User: Here are a target, a DUF4258 domain-containing protein from Gemmataceae, and a nanobody designed against it.

Target: MAQFLWIDWNQAKLAMHHLSTDEVEFAWEHRRDVAEWDEPEPGVESYGRVPNGRWVKIIWRHNGLGDEDLVFVITAYHVPVPPGRINH

Starting nanobody: QVQLQESGGGLVQAGGSLRLSCAASGRIDIIYIGGWFRQAPGKEREFVAAIVAIGDRTYDADSVKGRFAISRDNAKNTVYLQMNSLKPEDTAVYYCAARAIIPTGDSPKFKIYWGQGTQVTVSS

Predicted complex (target, then binder):
């Protein structure tokens, strides 16, 4: 189970996009990862649904010292349809 | 920025104990995880332990599990490493480290800050 690191900075980012940390954690736990990069800083682009069924895009990274399972959400916001999902 | 000051190193007999301290100053609000690394002569720097800034989750390297414990005093902005049952192979320079997020306009920057190091010597 992932542990999320919330600080004032990333909580403010979510609030700008009208998302709660609970909504983003839910979407993250049920996510599909679509891209991952190491430069200039590590990051992952993922898509998941919040409890009300709306899709959100999540930009996040693993963000610890050493070998730990910490998740730092950089930003998240609602999207109409995730990439690669055309029908259904 | 962030400045880290270690203390508590020294010479100790095998089986003994030491407590290292790492006091943070400057922009401490941007620190989200603190920890300790060590480097013995002729070896690469290795991870020892880490603690998150919010909450109480800690992480230990296998080589020190059960012997070392990391903790934090938020009021003093200080991270501690309690080292028990010390062995000669624990001899190293111990470095405090902190990961921080520096907010910038569109993208944050992630940075690691290091202390100057403190020598721990365990005699047999």
């Amino acid at each position: 189970m992932a542990q999320f690191l919330w600080i004032d900075w990333n909580q403010a980012k979510l609030a700008m996009h009208h998302l709660s940390t609970d909504e983003v954690e839910f979407a993250w736990e049920h996510r599909r990862d679509v891209a991952e990069w190491d430069e200039p800083e590590p990051g992952v682009e993922s898509y998941g649904r919040v409890p009300n069924g709306r899709w959100v895009k999540i930009i996040w990274r693993h963000n610890g010292l050493g070998d730990e399972d910490l998740v730092f959400v950089i930003t998240a916001y609602h999207v109409p349809v995730p990439p690669g999902r055309i029908n259904h | 920025q962030v400045q880290l000051q270690e203390s508590g190193g020294g010479l100790v007999q095998a089986g003994g104990s030491l407590r290292l301290s790492c006091a943070a100053s400057g922009r401490i609000d941007i620190i989200y995880i603190g920890g300790w690394f060590r480097q013995a002569p002729g070896k690469e720097r290795e991870f020892v332990a880490a603690i998150v800034a919010i909450g109480d989750r800690t992480y230990d390297a296998d080589s020190v599990k059960g012997r070392f414990a990391i903790s934090r005093d938020n009021a003093k902005n200080t991270v501690y490493l309690q080292m028990n049952s010390l062995k000669p192979e624990d001899t190293a320079v111990y470095y405090c480290a902190a990961r921080a997020i520096i907010p910038t306009g569109d993208s944050p920057k992630f940075k690691i800050y290091w202390g100057q190091g403190t020598q721990v010597t365990v005699s047999s």

How does the nanobody sit?

Advisor: Every structure and binding effect here is computed, not measured. Numbering runs sequentially along each chain, without an antibody scheme.

The nanobody's I33, F37, F47, A50 and R99 surround L65 in a target loop. Its CDR3 lays I101, P103, P108 and F110 over a patch formed by the target's W9, R61, N63, F72 and I74. Each candidate is compared with the template, the best design so far.

User: What does I54F do?

Advisor: I54, in CDR2, only grazes target W6. The mutation is predicted to improve binding and enters the template. F54 rests against target I7, so the larger ring probably reaches hydrophobic surface that isoleucine misses.

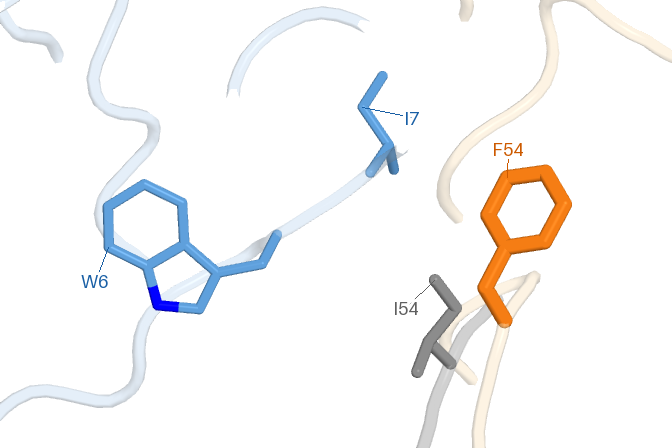
I54F near target W6 and I7, with the old side chain gray, the new one orange and target residues blue. Here and below, any dashes link polar atoms that lie close in one sampled model; the discussion ignores those that don't recur across predictions.

User: And P103V?

Advisor: P103, in CDR3, lies against target W9. Valine comes out ahead in the prediction and is kept. It touches the same tryptophan while neighboring contacts shift, so removing proline's constraint may let the loop settle better.

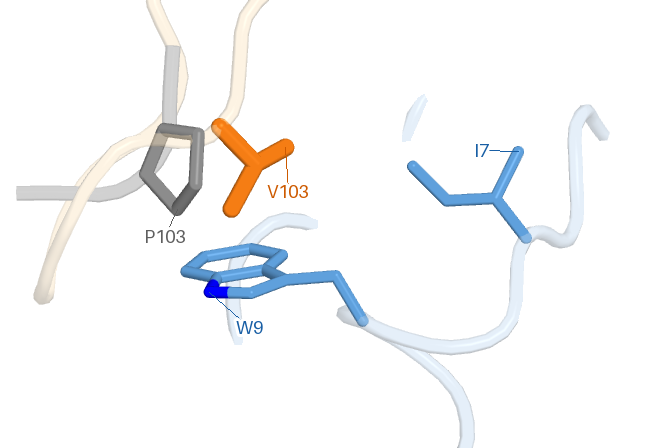
P103V with target I7 and W9.

User: What about G34M/F110P?

Advisor: G34, in CDR1, brushes target L65, and F110 covers target R61, N63 and F72. This candidate is predicted to impair binding. M34 adds little, and P110 keeps only R61. Losing the aromatic ring plausibly outweighs a new salt bridge from binder K109 to target E41, though neither mutation is isolated.

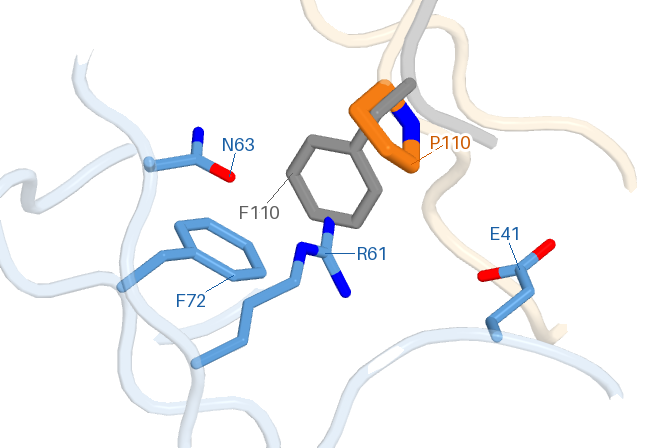
F110P with target E41, R61, N63 and F72.

User: How does F54Y/I101M fare?

Advisor: In the current template, F54 touches target Q3 and L5, while I101 meets target L5, I7 and F72. The pair comes out behind in the prediction. Y54 has no lasting contact, and M101 trades L5 for target W9. Either the added hydroxyl or the more flexible methionine could be responsible.

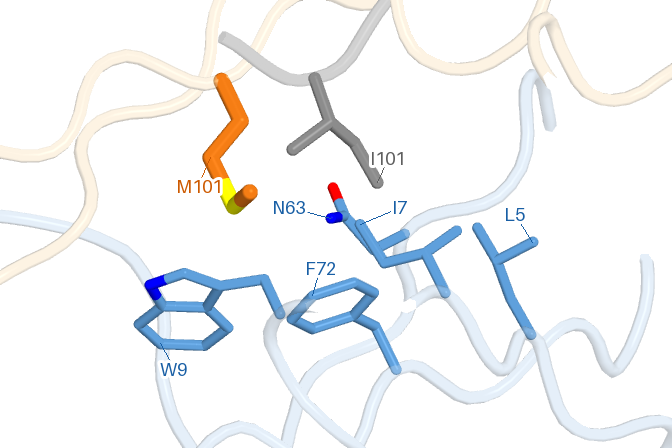
I101M with target L5, I7, W9, N63 and F72.

User: What happens with R57Y?

Advisor: R57, in CDR2, leans on target Q3 and hydrogen-bonds to the backbone of target M1. Predicted binding is about the same, so the template stands. Tyrosine keeps the Q3 contact without that bond, suggesting the bond is worth little.

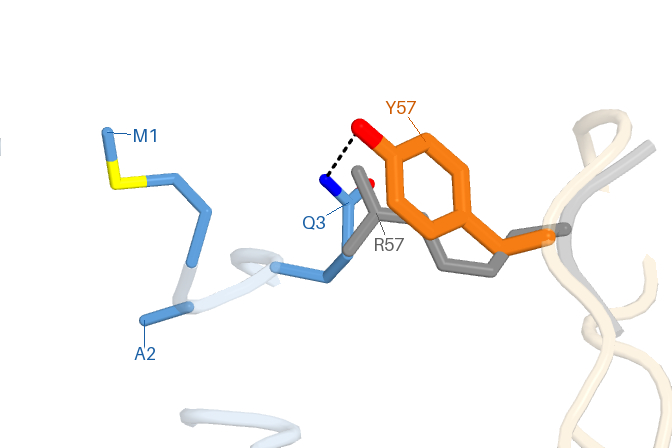
R57Y with target M1, A2 and Q3.

User: And R57G?

Advisor: This removes the same arginine from target M1 and Q3. The prediction hardly moves, and R57 stays. Glycine scarcely reaches Q3, so contact with the target's N-terminus appears dispensable in this template.

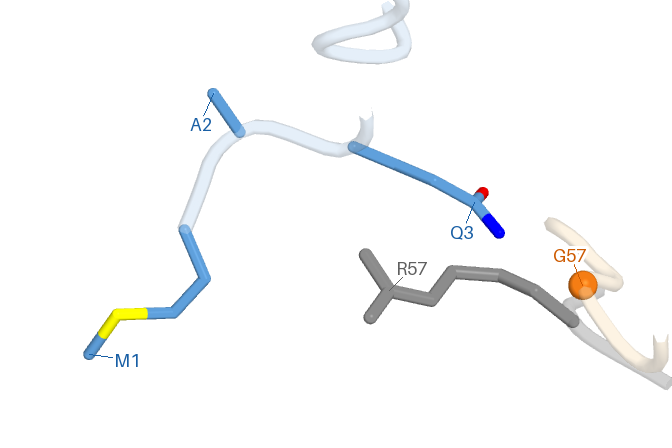
R57G with target M1, A2 and Q3.

User: What does Y32K do?

Advisor: Y32, in CDR1, touches target L5, N63 and L70, and hydrogen-bonds to N63's side chain and backbone. Lysine is predicted to improve binding and joins the template. It contacts only target I7, while binder I33 gains target L70 and binder R57 bonds to target Q3 and the F4 backbone. Removing the ring may let these neighbors fit better.

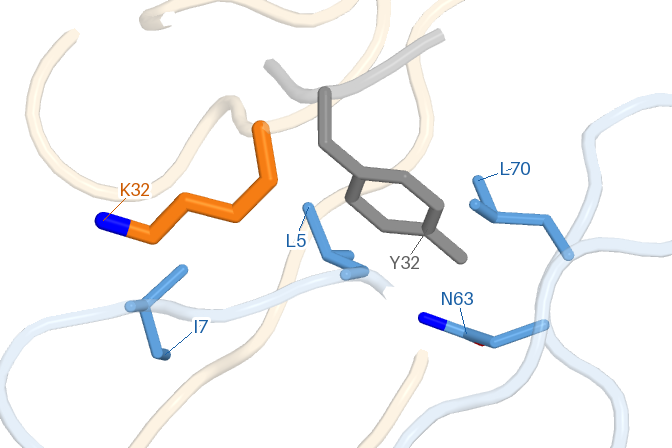
Y32K with target L5, I7, N63 and L70.

User: What about P108F?

Advisor: P108, in CDR3, sits against target W9 and I74. The candidate comes out far behind in the prediction. F108 retains both and adds target F72, so its contacts don't explain the drop. Proline may hold a loop shape that phenylalanine disturbs, and some CDR1 and CDR2 contacts do disappear.

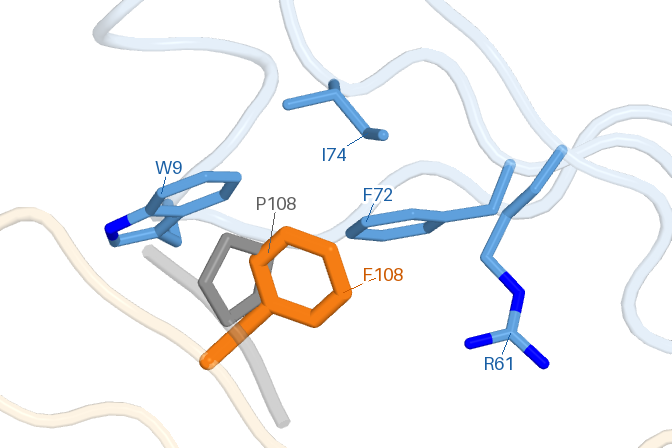
P108F with target W9, R61, F72 and I74.

User: How does I33V fare?

Advisor: I33, in CDR1, spans target L65 and L70. Shortening it is predicted to impair binding. Valine reaches only L65, so isoleucine's extra carbon probably helps bridge the two leucines.

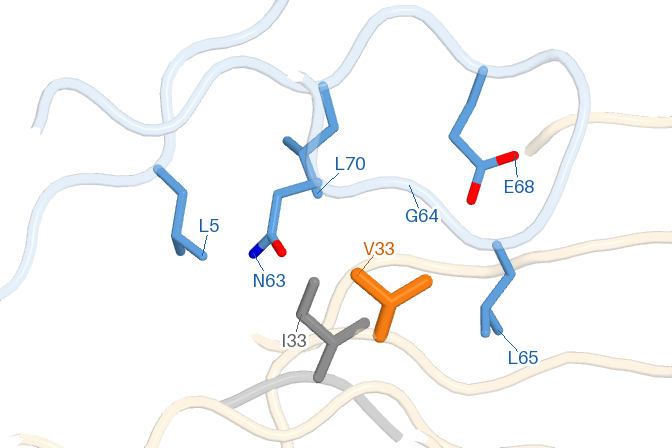
I33V with target L5, N63, G64, L65, E68 and L70.

User: And A98L/R99F?

Advisor: Both are in CDR3, where A98 skims target L65. R99 touches target N63 and L65 and hydrogen-bonds to N63 and the G64 backbone, despite the nearby positive charge of target R61. The prediction puts this pair far behind. Neither new residue holds a contact, and the nanobody shifts position. Lost hydrogen bonds, added bulk or both could be the cause.

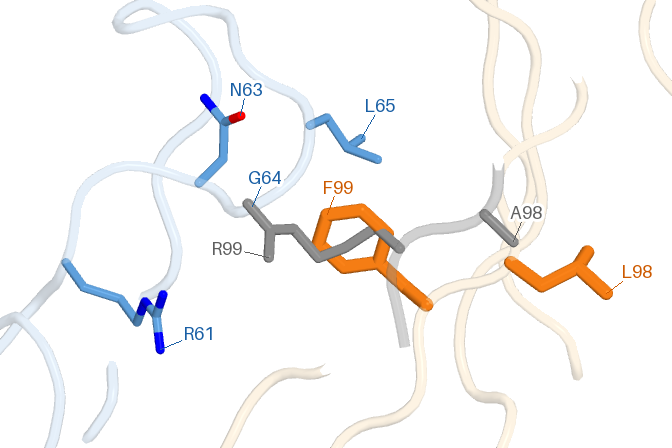
A98L/R99F with target R61, N63, G64 and L65.

User: What does R99Q do alone?

Advisor: It replaces the arginine that bonds to target N63 and G64 beside target R61. Glutamine is predicted to impair binding. It avoids the like-charge pairing, still bonds to N63 and touches target L65, but loses G64. Arginine's reach and hydrogen bonding seem to be worth more than any repulsion costs.

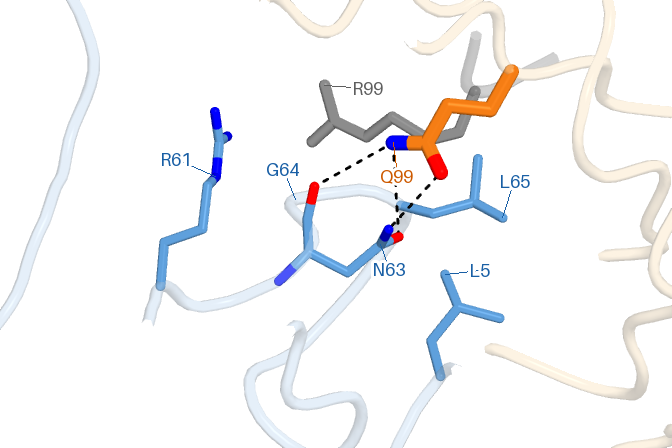
R99Q with target L5, R61, N63, G64 and L65.

User: What about K32I?

Advisor: K32 lies against target I7. Isoleucine comes out behind in the prediction. It meets target L5 and N63 instead, as tyrosine does. With both trailing lysine, this spot may prefer a flexible, polar-tipped chain to a bulky hydrophobic one.

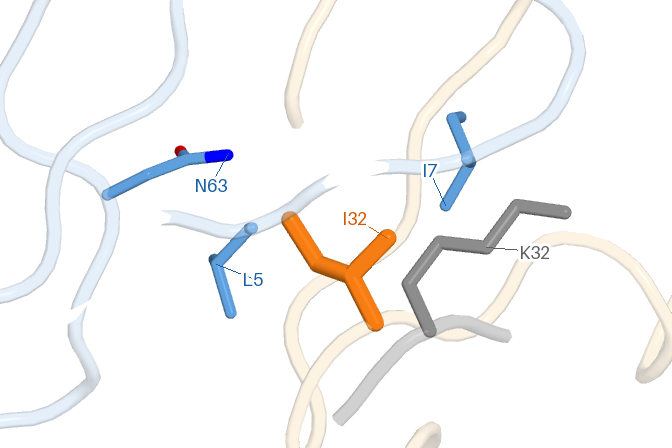
K32I with target L5, I7 and N63.

User: How does R57Y/I112R fare?

Advisor: R57 now bonds to target Q3 and the F4 backbone, and I112, in CDR3, touches target L65. Together the mutations are predicted to improve binding, and both are carried forward. Y57 lies against target Q3, E68 and L70, while R112 keeps the L65 contact and adds a hydrogen bond to its backbone. Either could contribute, since R57Y alone is neutral only in an earlier template, with different contacts.

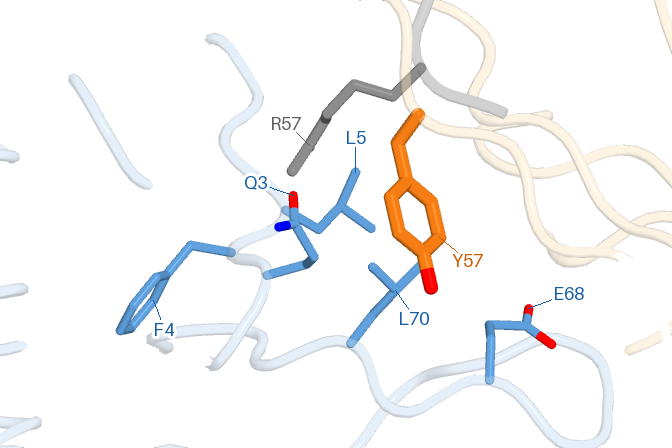
R57Y with target Q3, F4, L5, E68 and L70.

User: And R99T/R112V?

Advisor: R99 bonds to target N63 and the G64 backbone, and R112 to the backbone of target L65. This candidate falls behind in the prediction. Neither replacement keeps steady contact, probably because both are too short to reach the loop, though their shares can't be separated.

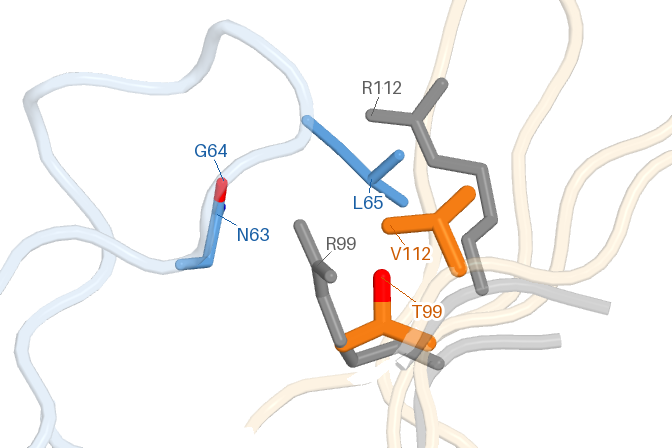
R99T/R112V with target N63, G64 and L65.

User: What happens with K109R/F110N?

Advisor: K109, in CDR3, makes slight contact with target E41, and F110 covers target R61, N63 and F72. The pair is predicted to impair binding severely. R109 settles against E41, while N110 touches R61 and bonds to N63 but loses F72. As with proline at 110, the missing aromatic contact is a likely cause, although both cases include a second mutation.

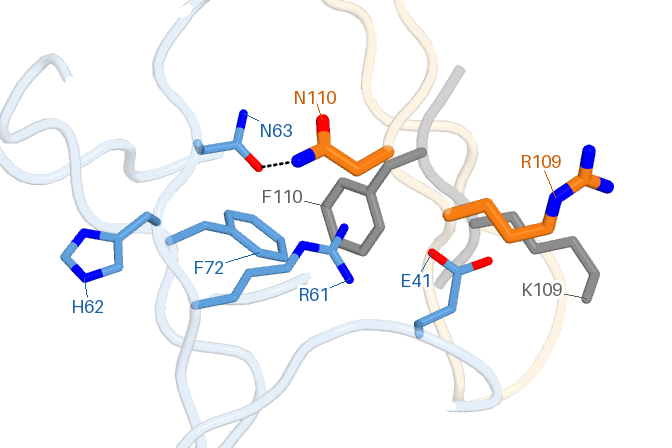
K109R/F110N with target E41, R61, H62, N63 and F72.

User: What about D56G/P108F?

Advisor: D56, in CDR2, has no stable target contact, and P108 rests on target W9 and I74. The prediction places this candidate far behind. G56 stays out of contact, and F108 keeps both partners and adds target R61. P108F alone shows a similarly large predicted loss, making it the likelier cause.

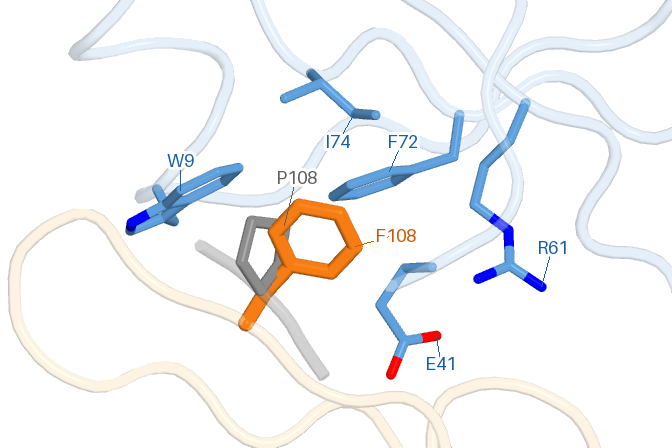
P108F with target W9, E41, R61, F72 and I74.

User: Which design is best overall?

Advisor: The template carrying Y32K/I54F/R57Y/P103V/I112R comes out far ahead of the start in the prediction, with moderate confidence in its modelled interface.

Final nanobody: QVQLQESGGGLVQAGGSLRLSCAASGRIDIIKIGGWFRQAPGKEREFVAAIVAFGDYTYDADSVKGRFAISRDNAKNTVYLQMNSLKPEDTAVYYCAARAIIVTGDSPKFKRYWGQGTQVTVSS

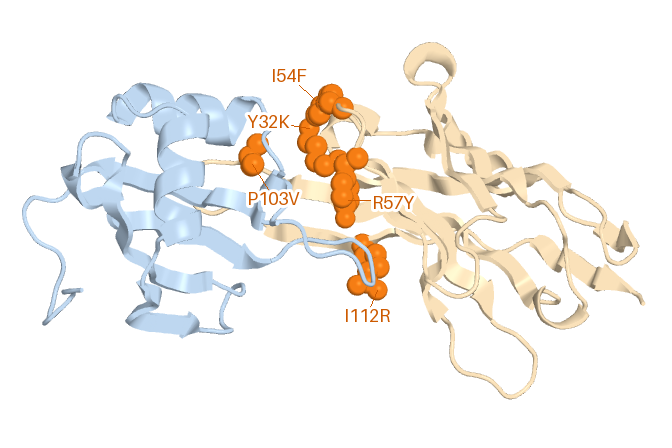
The final complex, with the target pale blue, the nanobody pale orange and side chains that differ from the start as orange spheres.

User: What does this target want from a binder?

Advisor: The predictions favor gripping the target loop from N63 to L70 with both hydrophobic contact and hydrogen bonds. Binder I33 spans target L65 and L70, with F37, A50 and A97 also around L65, and the aromatic F47, Y57 and Y59 along the rest of the loop. Long hydrogen-bond donors, R99 and probably R112, suit its exposed backbone.

Over target W9, F72 and I74, the predictions favor hydrophobic CDR3 side chains: I101, V103, the compact P108 and, on less direct evidence, the aromatic F110. Lysine suits binder position 32, beside target I7. Phenylalanine is favored over isoleucine at 54, though it is not among the final interface contacts.

The predictions argue against phenylalanine at 108, shortening I33, tyrosine or isoleucine at 32, and probably losing the ring at 110. They also argue against replacing R99 merely because it sits near a like charge.